# Mutating a minibinder against ribosomal protein L17

The target is the 50S ribosomal protein L17.

Target sequence: MKKRHSKRILGRRKGPRKALFKSLISALLKEGTIVTTEAKAKEMRLYCEPLITKAKLGDALANRRALLSKLGAKIDVVRMLAVGKSNAKRPGGYLRLTRLPGRRGDNSVMMRVDIIDRA

Starting minibinder: MLEEEIRRLFEELRRLMDELQDLQDEIDDDDDDEDRDEKIKKFFKLNKELIKIFDEIEKLKEELKKKKKQ

Predicted complex (target, then binder):
């Protein structure tokens, strides 16, 4: 049993939340678009924008290792490098956040995250 | 009519947004949940449905704007 979420308390909280967060990033890279809460969308932008900038530097081994450390999966590194190539001429702002309509301005705001140059 | 269709799709969009946020909160709140992988699969399925409806709403709104300009 379990109880023992005490092991979880010792730092596992980041792992499970990071697992969903990694899944959000993986889906964004795979599909080019994803919907989530405003808080997570802003976290995704803060996390991914530097990685896309790094991916623009090319396919050197050190660069691959840095991306793998942050993304955790080789397929996501490949996709991130492709996104970097597609955004090579863009100086920044690779993700577009769009507020979805119909919420009354409480903390239930949902946002759509798009990779701008995904072609 | 076009406006009625937009309103109907907006109601469906709102329902999906509520469901998606509830599911995200469940996933975030219980990291040892045995069905977490299933909840994550459902989350991304709902995500795709929501995006389709949002895109349709935006498409219909642009059609409505064109009609009013004419």
């Amino acid at each position: 049993m379990k109880k023992r979420h005490s092991k979880r308390i010792l730092g596992r909280r980041k792992g499970p939340r990071k697992a969903l967060f990694k899944s959000l990033i993986s889906a964004l890279l795979k599909e080019g678009t994803i919907v989530t809460t405003e808080a997570k969308a802003k976290e995704m932008r803060l996390y991914c924008e530097p990685l896309i900038t790094k991916a623009k530097l090319g396919d050197a081994l050190a660069n691959r290792r840095a991306l793998l450390s942050k993304l955790g999966a080789k397929i996501d590194v490949v996709r991130m490098l492709a996104v970097g190539k597609s955004n090579a001429k863009r100086p920044g702002g690779y993700l577009r956040l769009t507020r979805l309509p119909g919420r009354r301005g409480d903390n239930s705001v949902m946002m759509r995250v798009d990779i701008i140059d995904r072609a | 009519m076009l406006e009625e269709e937009i309103r109907r799709l907006f109601e469906e969009l709102r329902r999906l947004m509520d469901e998606l946020q509830d599911l995200q909160d469940e996933i975030d709140d219980d990291d040892d949940d045995e069905d977490r992988d299933e909840k994550i699969k459902k989350f991304f399925k709902l995500n795709k449905e929501l995006i389709k409806i949002f895109d349709e709403i935006e498409k219909l709104k642009e059609e409505l704007k064109k009609k009013k300009k004419q």

All structures and binding effects described here are computed predictions, not experimental results.

## 1. R14P + I27L + D55S

With R14P + I27L + D55S, the modelled interaction gets weaker than in the starting design, which is kept. Serine at binder position 55 gives up the aspartate's salt bridge to target R112, while leucine at 27 still rests against target L20. Proline at 14 removes a positive charge near target R103, but it lacks the backbone NH that a helix needs. A distorted first helix could explain why the binder shifts and its L13 leaves target P101.

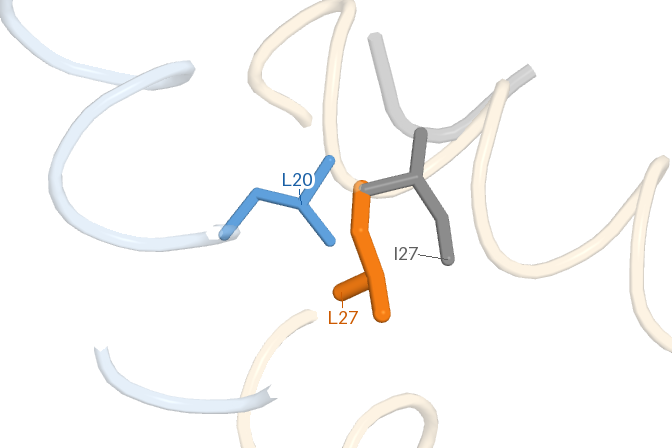
Binder I27L beside target L20, with the old side chain gray, the new one orange and target residues blue. In every panel, a dashed line is a polar contact in that particular model; the text goes by what most predictions agree on, which may be fewer bonds.

## 2. R36Q + K48M + I51L

The modelled interaction weakens under R36Q + K48M + I51L, so these mutations are dropped. In the binder's second helix, methionine at 48 cannot replace the lysine's salt bridge to target E31. Binder I51 lay across target T33, I34 and V35, whereas leucine reaches only V35, suggesting that branching near the backbone suits this strand. Position 36 loses only a faint contact with target A19.

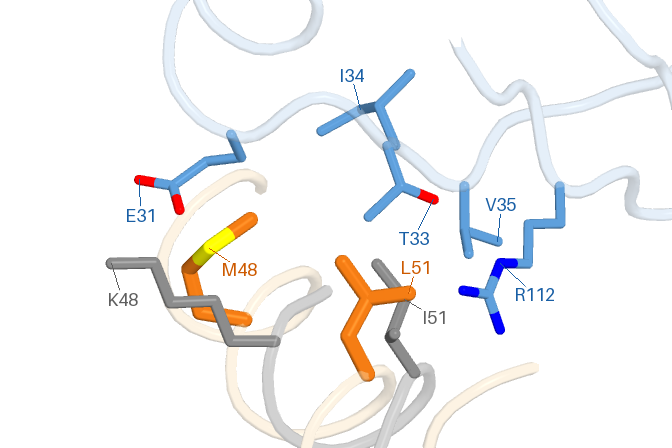
Binder I51L and K48M with target E31, T33, I34, V35 and R112.

## 3. L20I + D28N + F54I

L20I + D28N + F54I gives a weaker modelled interaction, and the starting design stays. Isoleucine at binder position 20 keeps target M110 but loses V35. Neutral asparagine at 28 forfeits the salt bridge to target K40, and isoleucine at 54 retains L100 but not P101 or R112. Each mutation is conservative, yet each removes a contact, and their costs cannot be separated.

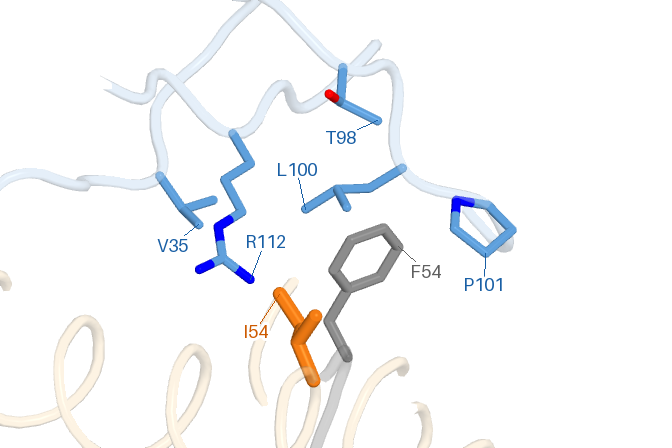
Binder F54I with target V35, T98, L100, P101 and R112.

## 4. D18E + Q24K + D32E

After D18E + Q24K + D32E, the modelled interaction is much weaker, and none is retained. Binder Q24 hydrogen-bonded to target T36 and T37 and lay against L20 and K40. Lysine merely leans on T37, and binder D28 also loses its salt bridge to target K40. A positive charge beside that target lysine is the likeliest problem. The longer acids also lose contacts: a salt bridge to target R103 from position 18, and a glancing touch on H5 from loop position 32.

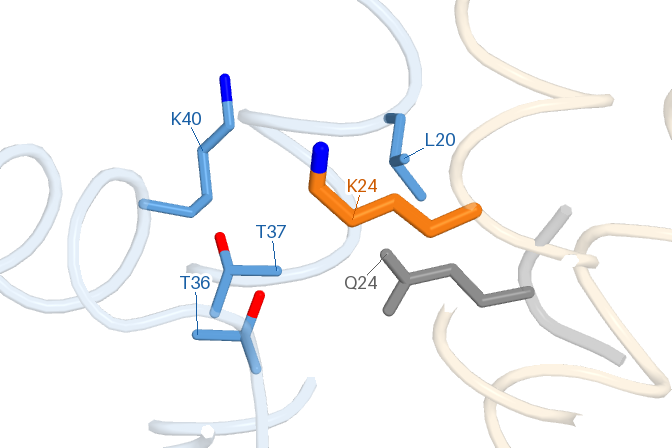
Binder Q24K with target L20, T36, T37 and K40.

## 5. M17Q + Q21G + D25R

M17Q + Q21G + D25R leaves the modelled interaction about the same, and the starting design is kept. Glutamine at binder position 17 remains against target L100 and M110, exchanging contact with R103 for a hydrogen bond to the P101 backbone. Glycine at 21 gives up contact with target T37, and position 25 has no lasting contact either way. These changes may offset one another, or each may matter little.

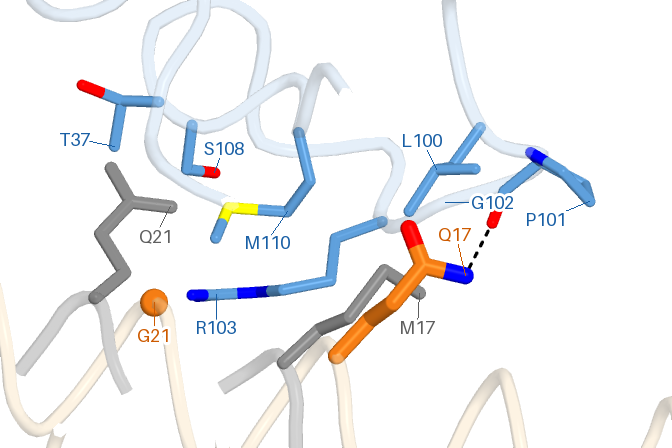
Binder M17Q and Q21G with target T37, L100 to R103, S108 and M110.

## 6. L13Q + M17R + L50K

The combination L13Q + M17R + L50K weakens the modelled interaction and is discarded. Arginine at binder position 17 also hydrogen-bonds to the target P101 backbone, but leaves L100. Glutamine at 13 loses the leucine's contact with P101, lysine at 50 brings a charge up to target V35, and the binder shifts. Putting several polar groups against nonpolar surface probably costs more than the new bond returns.

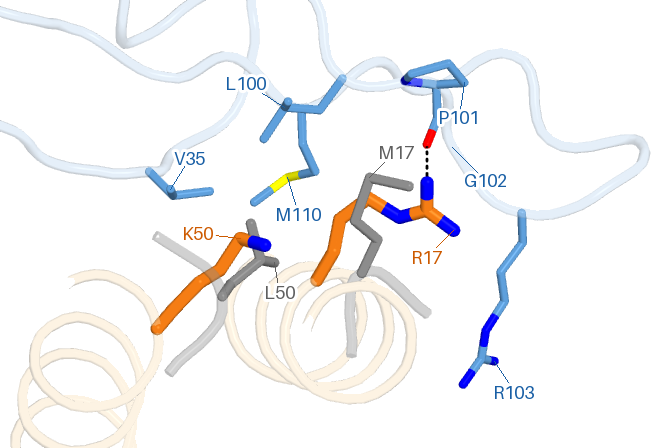
Binder M17R and L50K with target V35, L100 to R103 and M110.

## 7. R14N + Q24E + F54L

With R14N + Q24E + F54L, the modelled interaction gets stronger, and this becomes the best design so far. Glutamate at binder position 24 preserves the hydrogen bonds to target T36 and T37 and adds a salt bridge to K40. Asparagine at 14 settles against target R103, where arginine had placed a like charge. Leucine at 54 keeps L100 but covers less than phenylalanine did. Better charge matching is a plausible explanation, although no mutation is isolated.

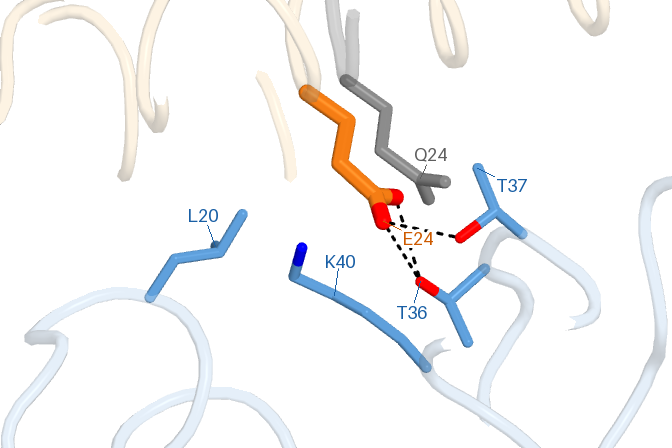
Binder Q24E with target L20, T36, T37 and K40.

## 8. M17Q + D25R + D29N + I40K

Adding M17Q + D25R + D29N + I40K strengthens the modelled interaction, and all are carried forward into the best design so far. Binder Q17 hydrogen-bonds to the target P101 backbone while staying against L100. Lysine at binder position 40 trades nonpolar contact with target A19 and L20 for a hydrogen bond to S23. Positions 25 and 29 make no persistent contacts. M17Q and D25R brought no net gain in design 5, so the benefit may depend on their partners or on the new background.

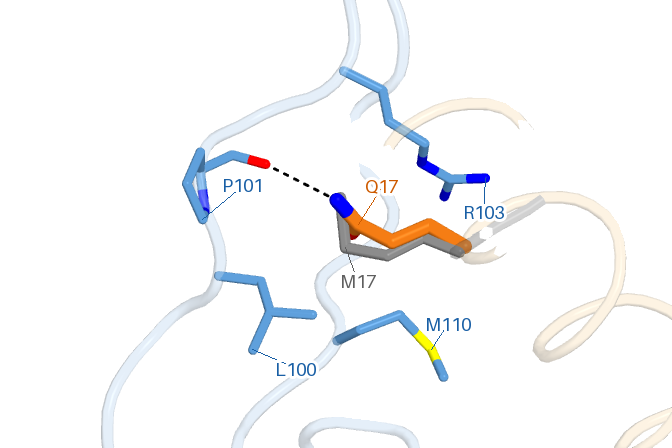
Binder M17Q with target L100, P101, R103 and M110.

## 9. D18T + Q21G + K69N

The modelled interaction is essentially unchanged by D18T + Q21G + K69N, so design 8 remains the reference. Threonine at binder position 18 gains a hydrogen bond to target R103, while glycine at 21 loses one to S108 and only grazes M110. Position 69 stays out of contact. As in design 5, removing the side chain at 21 appears tolerable.

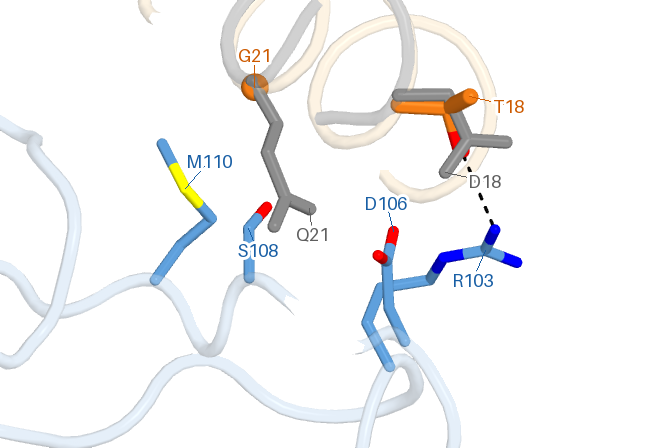
Binder Q21G and D18T with target R103, D106, S108 and M110.

## 10. Q17T + Q21H + F44L + L50N

Q17T + Q21H + F44L + L50N makes the modelled interaction much weaker and is set aside. The binder cannot be placed reliably, so only the earlier contacts offer clues. Binder F44 spanned target L20, S23, L24, A27 and I34, and binder L50 covered V35 and L100. Shrinking one and making the other polar may undermine the hydrophobic center, while the hydrogen bonds from 17 and 21 are also put at risk.

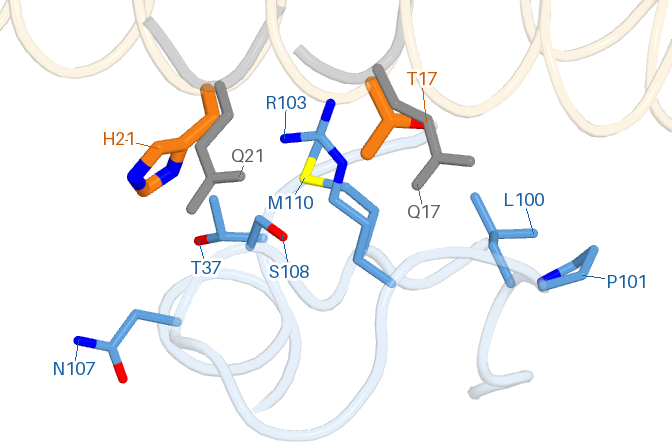
Binder Q21H and Q17T with target T37, L100, P101, R103, N107, S108 and M110.

## 11. D18T + D22E + D30E

D18T + D22E + D30E has no appreciable effect on the modelled interaction and is not adopted. Binder T18 again hydrogen-bonds to target R103. The other mutations preserve their charges, with position 22 out of contact and loop position 30 just brushing target P16. Because Q21 is intact this time, the result suggests that the bond from T18 is worth little.

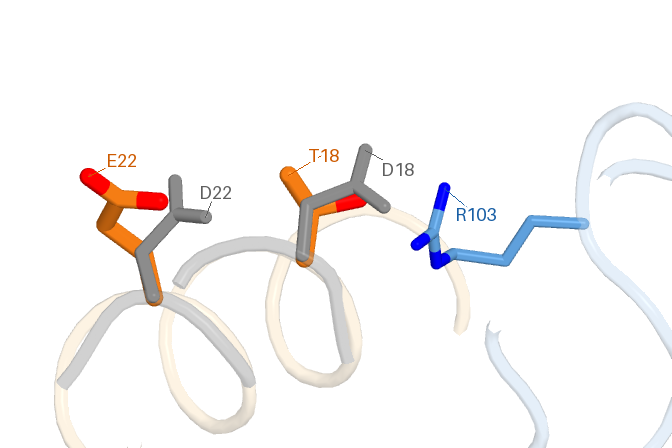
Binder D18T and D22E near target R103.

## 12. F10M + E12Q + Q21G + K40M

Under F10M + E12Q + Q21G + K40M, the modelled interaction holds roughly steady, and design 8 stays. Methionine at binder position 10 takes over the contact with target P101. At binder position 40, methionine replaces the hydrogen bond to target S23 with nonpolar contact to L20, so this site seems to accept either chemistry. Glycine at 21 again loses the bond to target S108, and position 12 remains uninvolved.

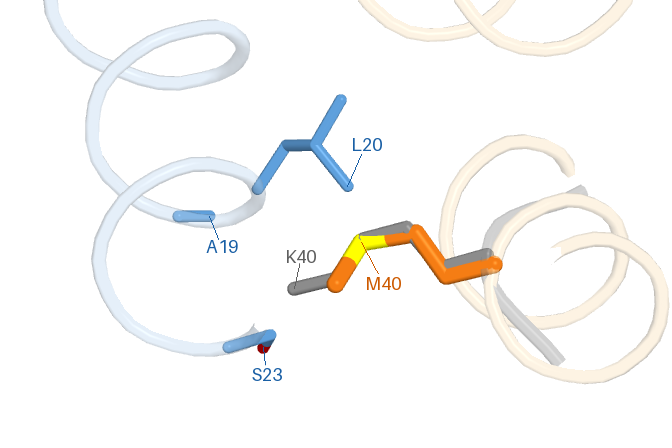
Binder K40M with target A19, L20 and S23.

## 13. F10M + D18T + E58I

F10M + D18T + E58I yields a modelled interaction of about equal strength and is not kept. Binder M10 again lies against target P101, so an aromatic ring seems unnecessary there. Neither position 18 nor 58 holds a stable contact. The absence of the T18 hydrogen bond fits the view that it is marginal.

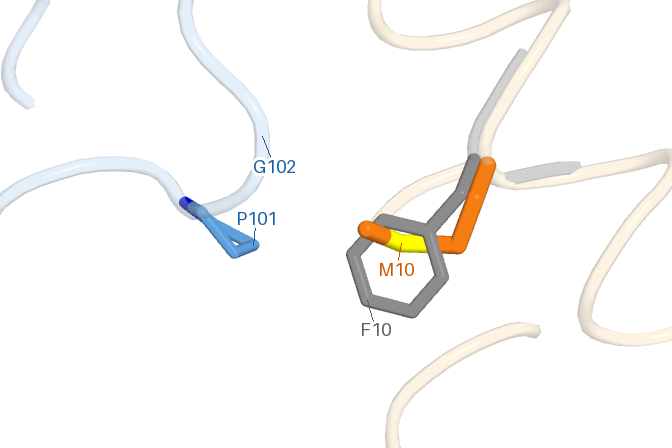
Binder F10M with target P101 and G102.

## 14. D18Y + L20Y + F44M

The modelled interaction becomes far weaker with D18Y + L20Y + F44M, and all are dropped. Methionine at binder position 44 keeps target S23 and L24 but loses L20, A27 and I34. Tyrosine at binder position 20 hydrogen-bonds to the target V35 backbone, while tyrosine at 18 finds no partner. Binder L13, Q17 and Q21 all lose contacts, which suggests that the bulky ring at 20 disturbs the seating of the first helix.

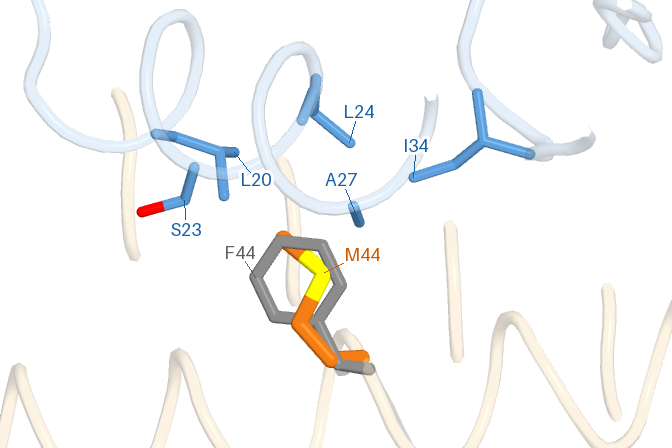
Binder F44M with target L20, S23, L24, A27 and I34.

## 15. N14R + Q17M + Q21D + E24Q

N14R + Q17M + Q21D + E24Q sharply weakens the modelled interaction, leaving design 8 in place. Binder positions 14, 17 and 24 revert to their starting residues. This returns a positive charge near target R103 and removes the hydrogen bonds to P101 and T37, along with the salt bridge from 24 to target K40. Aspartate at 21 trades its bond to S108 for a salt bridge to R103, which does not rescue the design. The result supports the earlier gains as a group without ranking them.

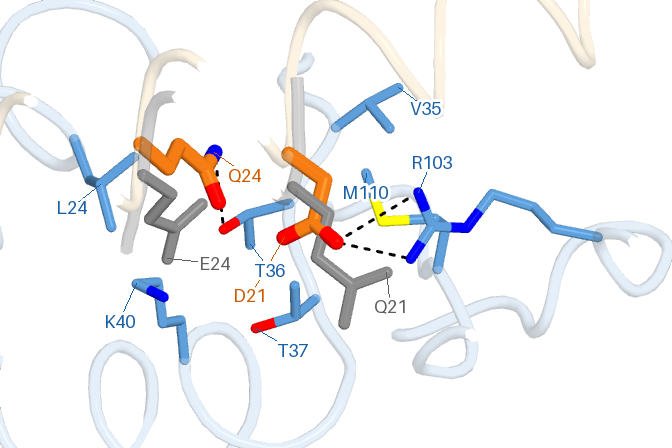
Binder E24Q and Q21D with target L24, V35, T36, T37, K40, R103 and M110.

## 16. N14R + N29D + F44W + I51A

With N14R + N29D + F44W + I51A, the modelled interaction is much weaker, and the mutations are discarded. Tryptophan at binder position 44 is larger than phenylalanine yet reaches less of the target, losing L20 and I34. Alanine at 51 is too short to cover target I34 and V35. Position 14 stays peripheral and 29 stays out of contact, so poorer hydrophobic fit is the likeliest cause.

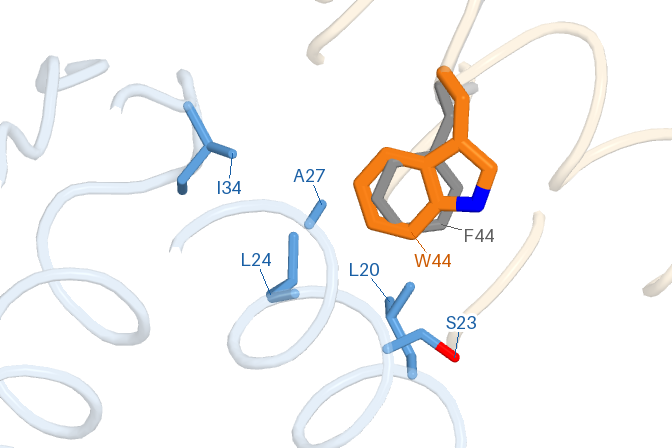
Binder F44W with target L20, S23, L24, A27 and I34.

## 17. Q21Y + R36S + F44V + D55S

Q21Y + R36S + F44V + D55S greatly weakens the modelled interaction and is not retained. Valine at binder position 44 only skims target S23 and A27, probably leaving the hydrophobic patch underfilled. The serines lose contact with target P16 from position 36 and the salt bridge to R112 from 55. Tyrosine at 21 spreads over target T37, S108 and M110, but without the glutamine's hydrogen bond.

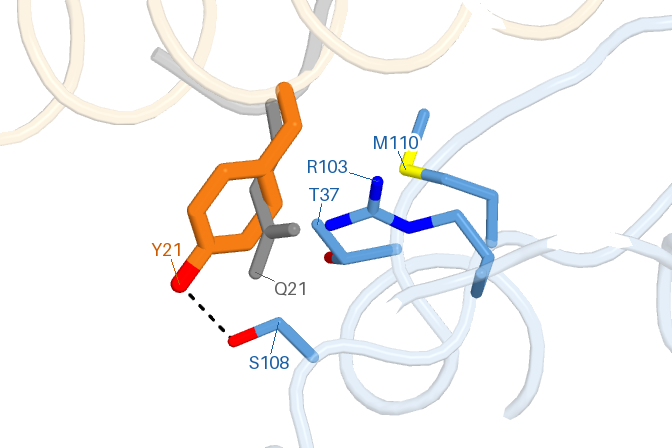
Binder Q21Y with target T37, R103, S108 and M110.

## 18. Q17N + L20N + E24T

A far weaker modelled interaction follows Q17N + L20N + E24T, and design 8 is kept. No dependable binding arrangement emerges, so the new contacts are unknown. The mutations fall on successive turns of the binder's first helix. Shorter residues at 17 and 24 may fail to reach target P101 and K40, and asparagine at 20 offers a polar amide where leucine met target V35 and M110.

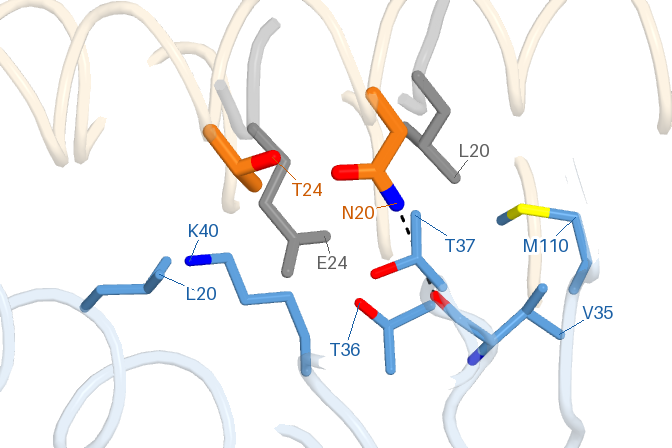
Binder E24T and L20N with target L20, V35, T36, T37, K40 and M110.

## 19. D30A + D31E + F44Y + L54M

D30A + D31E + F44Y + L54M leaves the modelled interaction much weaker and is dropped. Tyrosine at binder position 44 hydrogen-bonds to the backbone of target S23 and L24, but loses nonpolar contact with L20 and L24. Its hydroxyl may hold the ring in a less favorable position. Methionine at 54 exchanges target P101 for R112, and loop positions 30 and 31 lose only faint contacts.

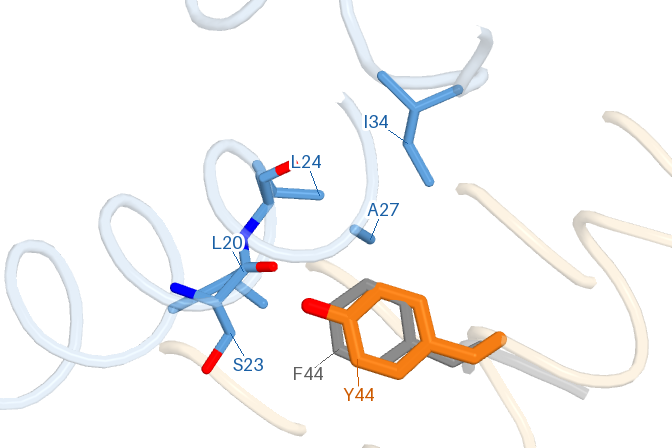
Binder F44Y with target L20, S23, L24, A27 and I34.

## What the predictions favor

The best design overall is design 8, which carries R14N + M17Q + Q24E + D25R + D29N + I40K + F54L. Its interface is confidently predicted, and its modelled interaction is stronger than that of the starting design.

Final sequence: MLEEEIRRLFEELNRLQDELQDLEREIDNDDDDEDRDEKKKKFFKLNKELIKILDEIEKLKEELKKKKKQ

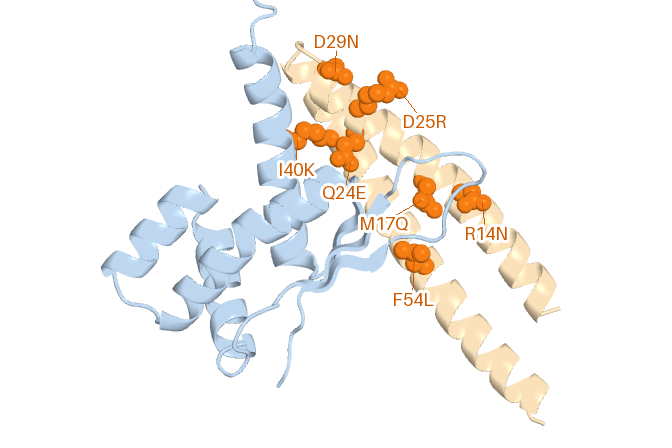
The final complex, with the target pale blue, the binder pale orange and side chains that differ from the start as orange spheres.

The predictions favor a closely fitted hydrophobic center. Binder F44 spans target L20, S23, L24, A27 and I34, and every design that replaces it fares much worse, although always alongside other mutations. Binder L20, L50 and I51 cover the target strand around V35, where binder N47 hydrogen-bonds to the backbone. Nonpolar residues at binder positions 10, 13 and 54 cover target P101.

Around this center, the models favor matched polar groups: glutamate at binder position 24 for target T36, T37 and K40, glutamine at 17 for the P101 backbone, and neutral asparagine at 14 near R103. The best design also keeps salt bridges from binder D28, K48 and D55 to target K40, E31 and R112, respectively.

There appears to be room for methionine at binder positions 10 and 40, threonine at 18 and glycine at 21. The predictions argue against proline within the first helix, positive charge facing target K40, and reshaping the central hydrophobic residues or making them polar, even when doing so adds a hydrogen bond.